Student: How can an antibody grip a surface where lysines and arginines, charged at the tip but greasy along the stem, lie among aromatic rings and polar loops? That is the problem at this site on a KTSC domain-containing protein.

The target sequence is: MTATAPVIGMDEVHSSQIHSYGWDSATETLAIRFKDRATGAPTSLYHYSNFTESNFKALKEAESVGSHFYRHIKPFKERFPYACIEKMPAPVESE

The starting antibody Fv is: VH: QVQLVQSGAEVKKPGASVKVSCKASGYTFTFYYIHWVRQAPGQGLEWMGYIYPLAGSTKYNEKFRGKATMTSDTSASTAYMELSSLRSDDTAVYYCARSEDPDLSFDYWGQGTTVTVSS VL: DIVMTQSPSTLSASVGDRVTITCKASQDIYYNLAWYQQKPGKAPKLLISDAASLQSGVPSRFSGSGSGTEFTLTISSLQPDDFATYFCQQDLDDPYTFGQGTKLEIK

Predicted starting complex, target first:
């Protein structure tokens, strides 16, 4: 629980449930930023462990990132252990 | 220990409104969705909508848009649902329940609040 | 709206029986299916999430299976405490609809 989570670059996607996703090869960690289903704004950030390059290629090449996540990743909690990194994005400073 | 404790039973006349409360304890209130679920006498369960207190956002089952208004008071760890323009077919038990992303199953439920609408 | 249809509506069984309840979704919901138990006058209690993930504190005689559009709740050896109404619910897409319920009665 106290391990420092990697900072992972995120790419936005078109999905009703997922705002953006990213992957860190060194730690084999998938990052998923969920979205507020009412507003579309980004919300919680989760990290999924044991996420190999082969797993990420399948997700990246899927017709729907959201569908792939809910079909192949979310149900398999022992295979892809996970943690909530933050509940909301850090505020972005405006000019 | 997670608890959701709802306000007591209400008896109302048609045309009135009612506000049901759901007080949360044992967890960080703003981190979880609070859903409202209706069960008419002898009937099944019907999802009405949710509030996500951290974002301050709501989503309604379209059947209840305009009938139900969901709010929260984060300082009191309490969610509310107000039903307006009550009719006899609004007679039901109303439950609150919580969920957490990405799994929207309802792991804890309030005890229910019976609302009876009679002329 | 995703329609959830349970069968049977009522099931009579004896202590010790193996019982199964089915839930059918009107469209593919992948694994996004929960099962709840409700006793008279009480709130529903979550038994299973993600079609097969047993909740903490739920006896191991309960199990869930299925994916896509067809799901099953199984009680391997029925106990007196298990006589209740059972609901399935899809949690993929709002409105998060429930099945109509299955009442499990003592025979």
């Amino acid at each position: 629980m106290t391990a420092t989570a990697p900072v992972i670059g995120m790419d936005e996607v078109h999905s009703s449930q997922i705002h953006s996703y990213g992957w860190d090869s060194a730690t084999e960690t998938l990052a998923i930023r969920f979205k507020d289903r009412a507003t579309g704004a980004p919300t919680s950030l989760y990290h999924y462990s044991n996420f190999t390059e082969s797993n990420f290629k399948a997700l990246k090449e899927a017709e729907s990132v959201g569908s792939h996540f809910y079909r192949h990743i979310k149900p398999f909690k022992e295979r892809f252990p996970y943690a909530c990194i933050e509940k909301m994005p850090a505020p972005v400073e405006s000019e | 220990q997670v608890q959701l404790v709802q306000s007591g039973a209400e008896v109302k006349k048609p045309g009135a409104s009612v506000k049901v409360s759901c007080k949360a304890s044992g967890y960080t209130f703003t981190f979880y969705y609070i859903h409202w679920v209706r069960q008419a006498p002898g009937q099944g369960l019907e999802w009405m909508g949710y509030i996500y207190p951290l974002a301050g956002s709501t989503k309604y089952n379209e059947k209840f848009r305009g009938k139900a208004t969901m709010t929260s008071d984060t300082s009191a760890s309490t969610a509310y649902m107000e039903l307006s323009s009550l009719r006899s077919d609004d007679t039901a038990v109303y439950y609150c329940a919580r969920s957490e992303d990405p799994d929207l199953s309802f792991d804890y439920w309030g005890q229910g609040t019976t609302v009876t609408v009679s002329s | 709206d995703i329609v959830m249809t349970q069968s049977p509506s009522t099931l009579s069984a004896s202590v010790g029986d193996r019982v199964t309840i089915t839930c059918k979704a009107s469209q593919d919901i992948y694994y996004n299916l929960a099962w709840y138990q409700q006793k008279p006058g009480k709130a529903p209690k979550l038994l299973i999430s993600d079609a097969a993930s047993l909740q903490s504190g739920v006896p191991s005689r309960f199990s869930g299976s299925g994916s896509g559009t067809e799901f099953t709740l199984t009680i391997s050896s029925l106990q007196p405490d298990d006589f209740a109404t059972y609901f399935c619910q899809q949690d993929l897409d709002d409105p998060y609809t429930f099945g109509q319920g299955t009442k499990l009665e003592i025979k």

Tutor: It has to suit both charge and shape. Every structure and binding outcome here comes from computation, not experiment. HC and LC mark the antibody's heavy and light chains, and numbering runs sequentially along each chain.

Student: What happens with HC F31D and LC D50E?

Tutor: The pair is computed to be favorable and is carried forward. In CDR-H1, HC Asp31 rests against target Lys87 as the phenylalanine did, but brings a complementary charge. In CDR-L2, LC Glu50 keeps the salt bridges to target Lys74 and Lys77, and its longer side chain also packs against Lys74 and Pro75. Either mutation could account for the gain.

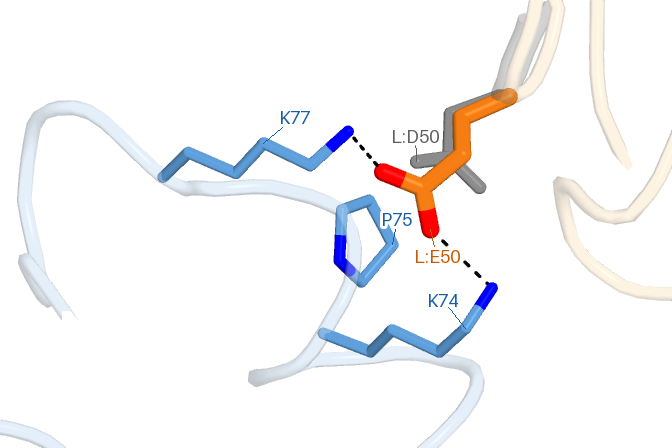
LC D50E is shown with target Lys74, Pro75 and Lys77, with the old side chain gray, the new one orange and target residues blue. Only one of the repeated predictions is pictured each time, with dashes for its possible hydrogen bonds; some don't hold up in repeat predictions, and the text doesn't count them.

Student: What about HC D31Q with HC S57A?

Tutor: They are expected to reduce affinity greatly, so neither is kept. HC Asp31 sat against target Lys87, and HC Ser57 in CDR-H2 hydrogen-bonded to target Asp36. The mutations remove a charge and a hydroxyl, but the variant cannot be placed reliably on the target, so blaming either loss is an inference.

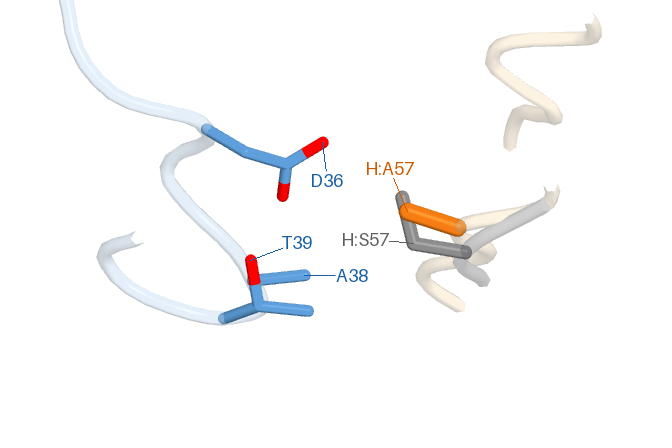
HC S57A is shown with target Asp36, Ala38 and Thr39.

Student: And HC P102Y with LC E50D?

Tutor: This variant is computed to be unfavorable and is dropped. In CDR-H3, HC Tyr102 meets target Phe34, Tyr46 and Lys74, just as proline did. LC Asp50 keeps its salt bridges but loses glutamate's packing. HC Asp101 gives up a backbone hydrogen bond to target Tyr46 while other hydrogen bonds form, which suggests the loop shifts.

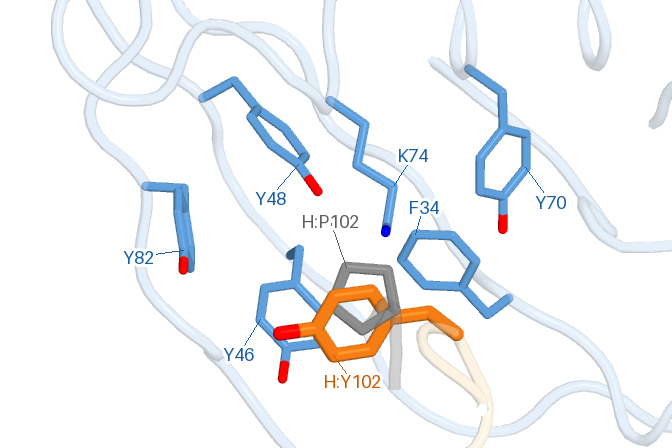
HC P102Y appears among target Phe34, Tyr46, Tyr48, Tyr70, Lys74 and Tyr82.

Student: How do HC T58L and LC D93H fare?

Tutor: Predicted affinity is essentially unchanged, and the best design so far stands. HC position 58 only grazes target Ala38 with either side chain. In CDR-L3, LC Asp93 hydrogen-bonded to target Gln17, whereas histidine just brushes Ser16 and Gln17. That bond may matter little, or a new backbone hydrogen bond from HC Pro102 to target Arg37 may compensate.

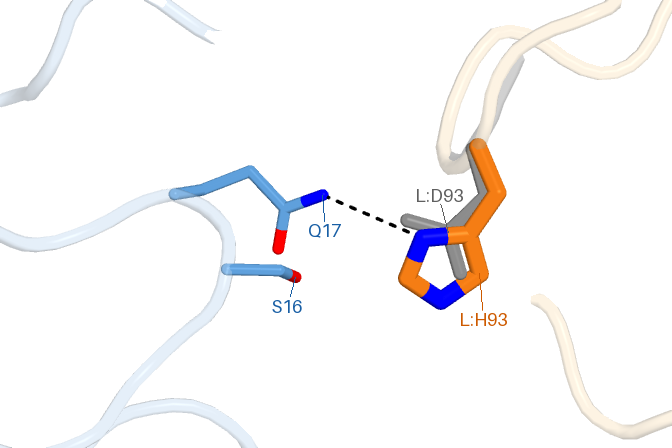
LC D93H is drawn with target Ser16 and Gln17.

Student: What if HC P102F accompanies LC E50D?

Tutor: That combination is computed to be about neutral and is not adopted. Phenylalanine keeps proline's partners and adds target Tyr82, and LC Asp50 retains its salt bridges, but HC Glu100 loses its bridge to target Lys87. Only a hydroxyl separates this from the HC Tyr102 variant, so this aromatic patch may accommodate a plain ring more easily.

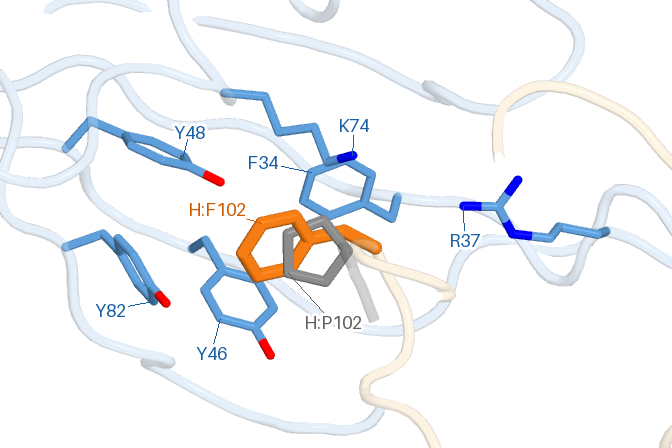
HC P102F is shown with target Phe34, Arg37, Tyr46, Tyr48, Lys74 and Tyr82.

Student: What does LC N32V do alone?

Tutor: It is expected to enhance affinity, and it joins the best design so far. This CDR-L1 residue trades a hydrogen bond to target Lys74 for packing against target Tyr70. LC Leu92 also settles against that tyrosine, and HC Pro102 gains a backbone hydrogen bond to target Lys74. Covering the ring while the lysine finds another partner plausibly explains the gain.

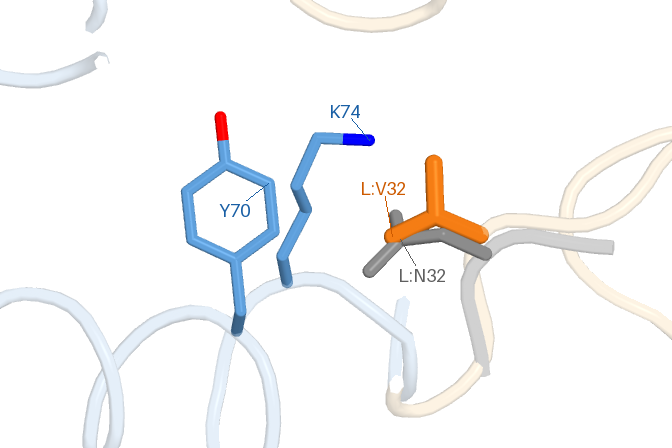
LC N32V appears with target Tyr70 and Lys74.

Student: And HC S57N?

Tutor: A large reduction in affinity is expected, so serine stays. Its hydroxyl bonded to target Asp36, and with asparagine no dependable binding arrangement emerges. Asparagine can form hydrogen bonds too, so I infer that size and geometry matter here. A need for a small hydroxyl would also fit the variant containing HC S57A.

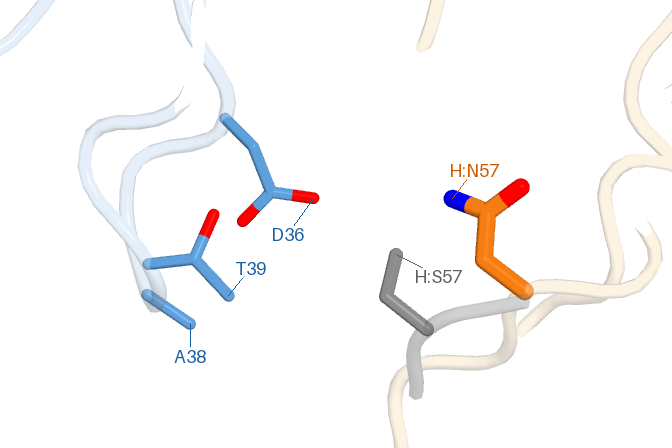
HC S57N is drawn with target Asp36, Ala38 and Thr39.

Student: What comes of HC Y52L with LC Y30W?

Tutor: Together they are computed to be favorable, and both are kept. In CDR-H2, HC Tyr52 only skimmed target Thr43 and Lys87, whereas leucine fits against Asp36 and Met88. In CDR-L1, LC Trp30 loses tyrosine's hydrogen bond to target Ser67, but still covers Ser67, Tyr70 and Arg71 and extends to Gln17. Better packing may outweigh the losses, which include the contact between LC Val32 and target Tyr70.

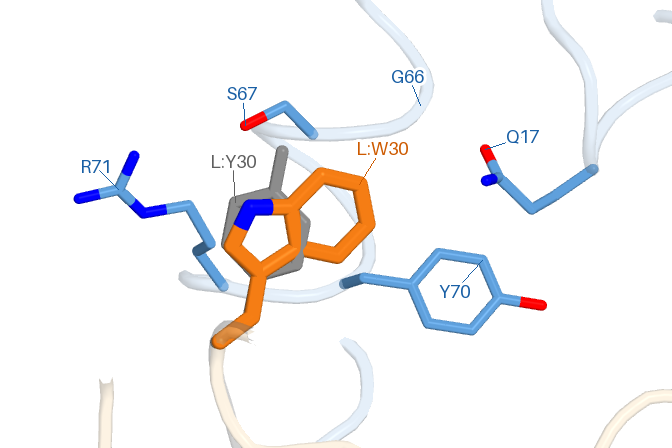
LC Y30W is shown with target Gln17, Gly66, Ser67, Tyr70 and Arg71.

Student: How about HC T30L and HC D101W?

Tutor: The variant is computed to be strongly unfavorable and is discarded. HC Thr30 hardly reached target Met88, but HC Asp101 in CDR-H3 hydrogen-bonded to target Thr43 and Ser44 and, through its backbone, to Tyr46. A bulky indole probably disrupts that network, though there is no trustworthy model of the complex and the mutations are not separated.

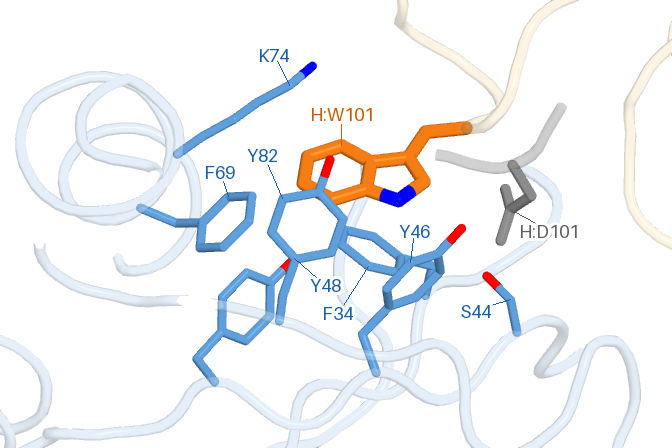
HC D101W appears with target Phe34, Ser44, Tyr46, Tyr48, Phe69, Lys74 and Tyr82.

Student: What about HC L104V with LC L92I?

Tutor: These are expected to reduce affinity sharply, so both leucines remain. Each engaged target Arg37, HC Leu104 by packing from CDR-H3 and LC Leu92 by a backbone hydrogen bond from CDR-L3. Valine and isoleucine branch close to the backbone and might distort these loops, but the variant's placement is too uncertain to tell.

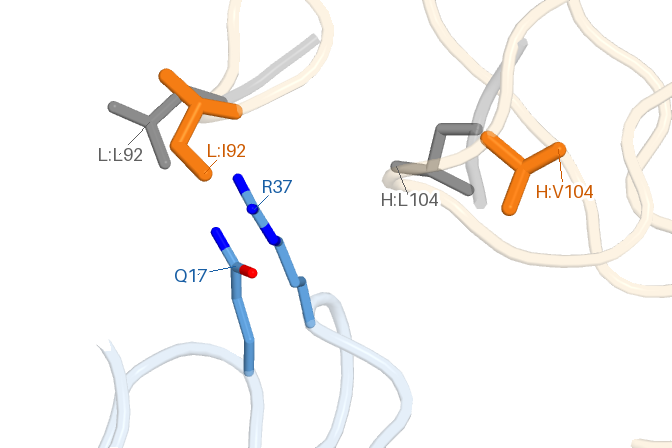
LC L92I and HC L104V are shown with target Gln17 and Arg37.

Student: And LC W30L with LC Y31A?

Tutor: This pair is computed to be highly unfavorable and is left behind. LC Leu30 still meets target Ser67 and Arg71 but no longer covers Gln17 or Tyr70. LC Tyr31 lay against target Arg71 and Pro75, while alanine scarcely reaches Tyr70 and Pro75. LC Val32 regains target Tyr70, but that apparently cannot replace the broad rings along this helix.

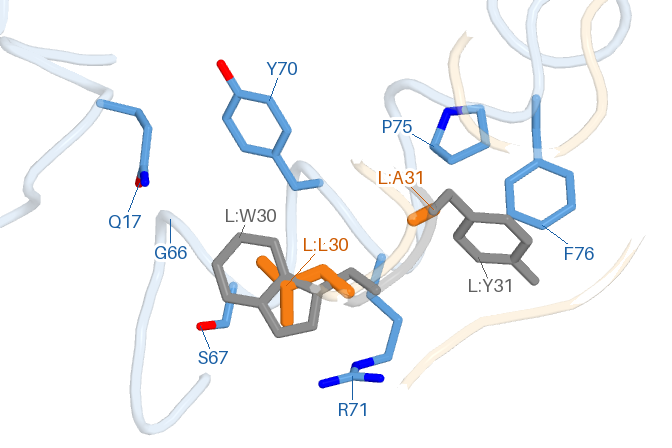
LC W30L and LC Y31A are drawn with target Gln17, Gly66, Ser67, Tyr70, Arg71, Pro75 and Phe76.

Student: What follows from HC L54Y and LC L92H?

Tutor: They are expected to enhance affinity, and both carry forward. In CDR-H2, HC Leu54 touched target Met88 and Pro91. Tyrosine lies against target Met88 and Pro89 and hydrogen-bonds to the Pro89 backbone. LC His92 preserves the backbone bond to target Arg37. Elsewhere, HC Tyr32 gains a hydrogen bond to target Lys87, and HC Asp103 a salt bridge to target Lys74. The added polar contacts may explain the gain, though neither mutation can be credited alone.

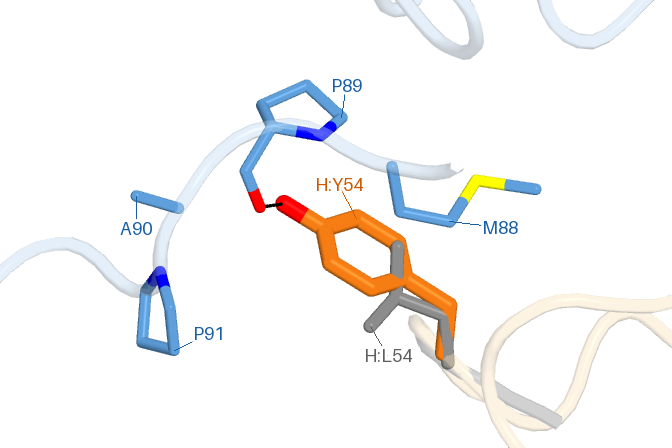
HC L54Y is shown with target Met88, Pro89, Ala90 and Pro91.

Student: What if LC V32N and LC E50D restore those starting residues?

Tutor: Little change in affinity is expected, so LC Val32 and Glu50 stay. Valine now only grazes target Tyr70, and asparagine makes similarly faint contact without recovering its bond to target Lys74. Aspartate keeps the salt bridges, while other contacts come and go. Valine's earlier advantage seems to depend on its surroundings.

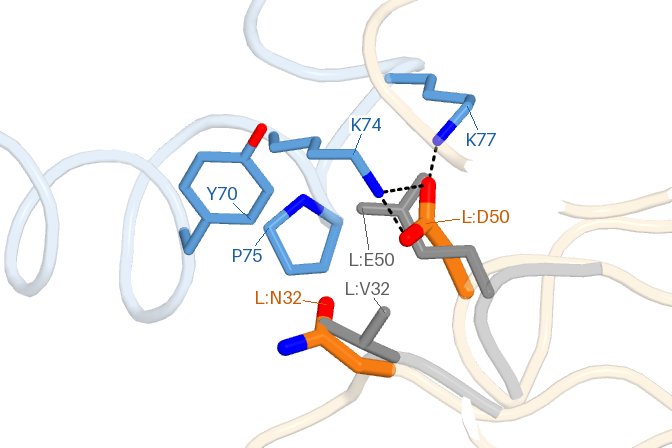
LC E50D and LC V32N appear with target Tyr70, Lys74, Pro75 and Lys77.

Student: And HC L52Y with LC E50D?

Tutor: The result is computed to be very unfavorable, leaving the best design so far in place. HC Tyr52 keeps leucine's partners and adds target Thr43, and LC Asp50 keeps its salt bridges but stops packing against target Lys74. Meanwhile, HC Tyr54 loses its hold on target Pro89. Because LC E50D also occurs in neutral variants, I suspect the larger residue at HC position 52 displaces its neighbor.

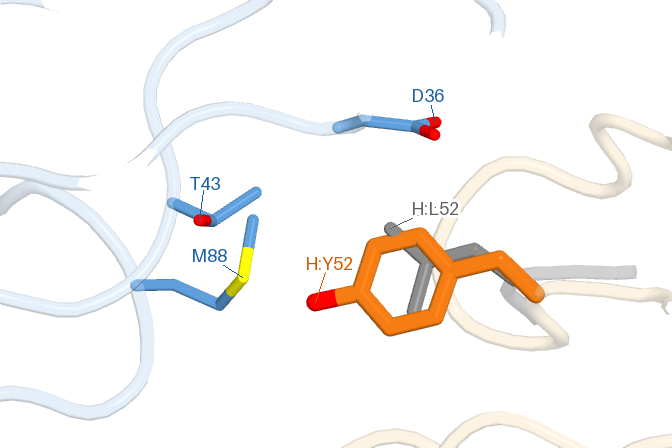
HC L52Y is drawn with target Asp36, Thr43 and Met88.

Student: How do LC Y31M and LC Y96R fare?

Tutor: They are expected to reduce affinity and are not kept. Methionine retains tyrosine's contacts with target Arg71 and Pro75. In CDR-L3, LC Tyr96 lightly touched target Arg37, and arginine puts another positive charge beside it. Repulsion is a plausible cause, although HC Asp101 also loses its hydrogen bonds to target Ser44, and the missing ring at LC position 31 may contribute.

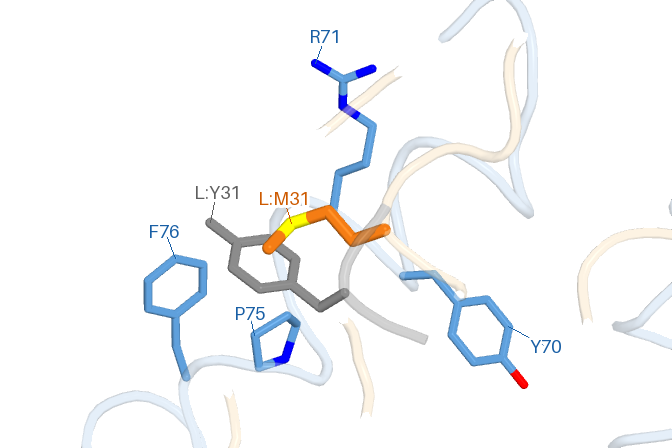
LC Y31M is shown with target Tyr70, Arg71, Pro75 and Phe76.

Student: Which design is best overall?

Tutor: The one carrying HC F31D, Y52L and L54Y with LC Y30W, N32V, D50E and L92H. Its interface is modelled with confidence, and its predicted binding is far better than that of the starting design.

Its sequence is: VH: QVQLVQSGAEVKKPGASVKVSCKASGYTFTDYYIHWVRQAPGQGLEWMGYILPYAGSTKYNEKFRGKATMTSDTSASTAYMELSSLRSDDTAVYYCARSEDPDLSFDYWGQGTTVTVSS VL: DIVMTQSPSTLSASVGDRVTITCKASQDIWYVLAWYQQKPGKAPKLLISEAASLQSGVPSRFSGSGSGTEFTLTISSLQPDDFATYFCQQDHDDPYTFGQGTKLEIK

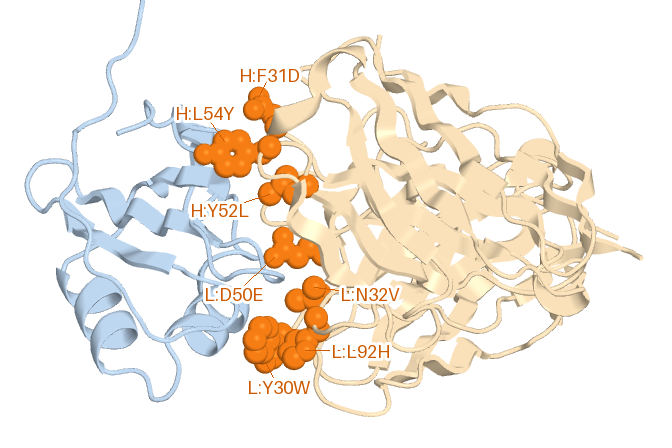
The whole final complex shows the target in pale blue and the binder in pale orange, with side chains that differ from the start as orange spheres.

Student: So what does this target want from a binder?

Tutor: The predictions favor acids facing its lysines: HC Asp31 and Glu100 by target Lys87, HC Asp103 by target Lys74, and LC Glu50, or in some settings aspartate, by target Lys74 and Lys77. They favor broad aromatics at LC positions 30 and 31 over target Tyr70, Arg71 and Pro75, and HC Leu52 paired with HC Tyr54 around target Met88 and Pro89. Small polar residues supply hydrogen bonds, HC Ser57 to target Asp36 and HC Asp101 to target Thr43 and Ser44, while HC Pro102 and Leu104 pack against the target's aromatic patch and Arg37, respectively.

They disfavor replacing HC Ser57. With less certainty about individual causes, because the mutations come in pairs, they also argue against bulk at HC position 101, tyrosine at HC positions 52 or 102, shrinking the CDR-L1 rings, and placing beta-branched or positively charged side chains next to target Arg37.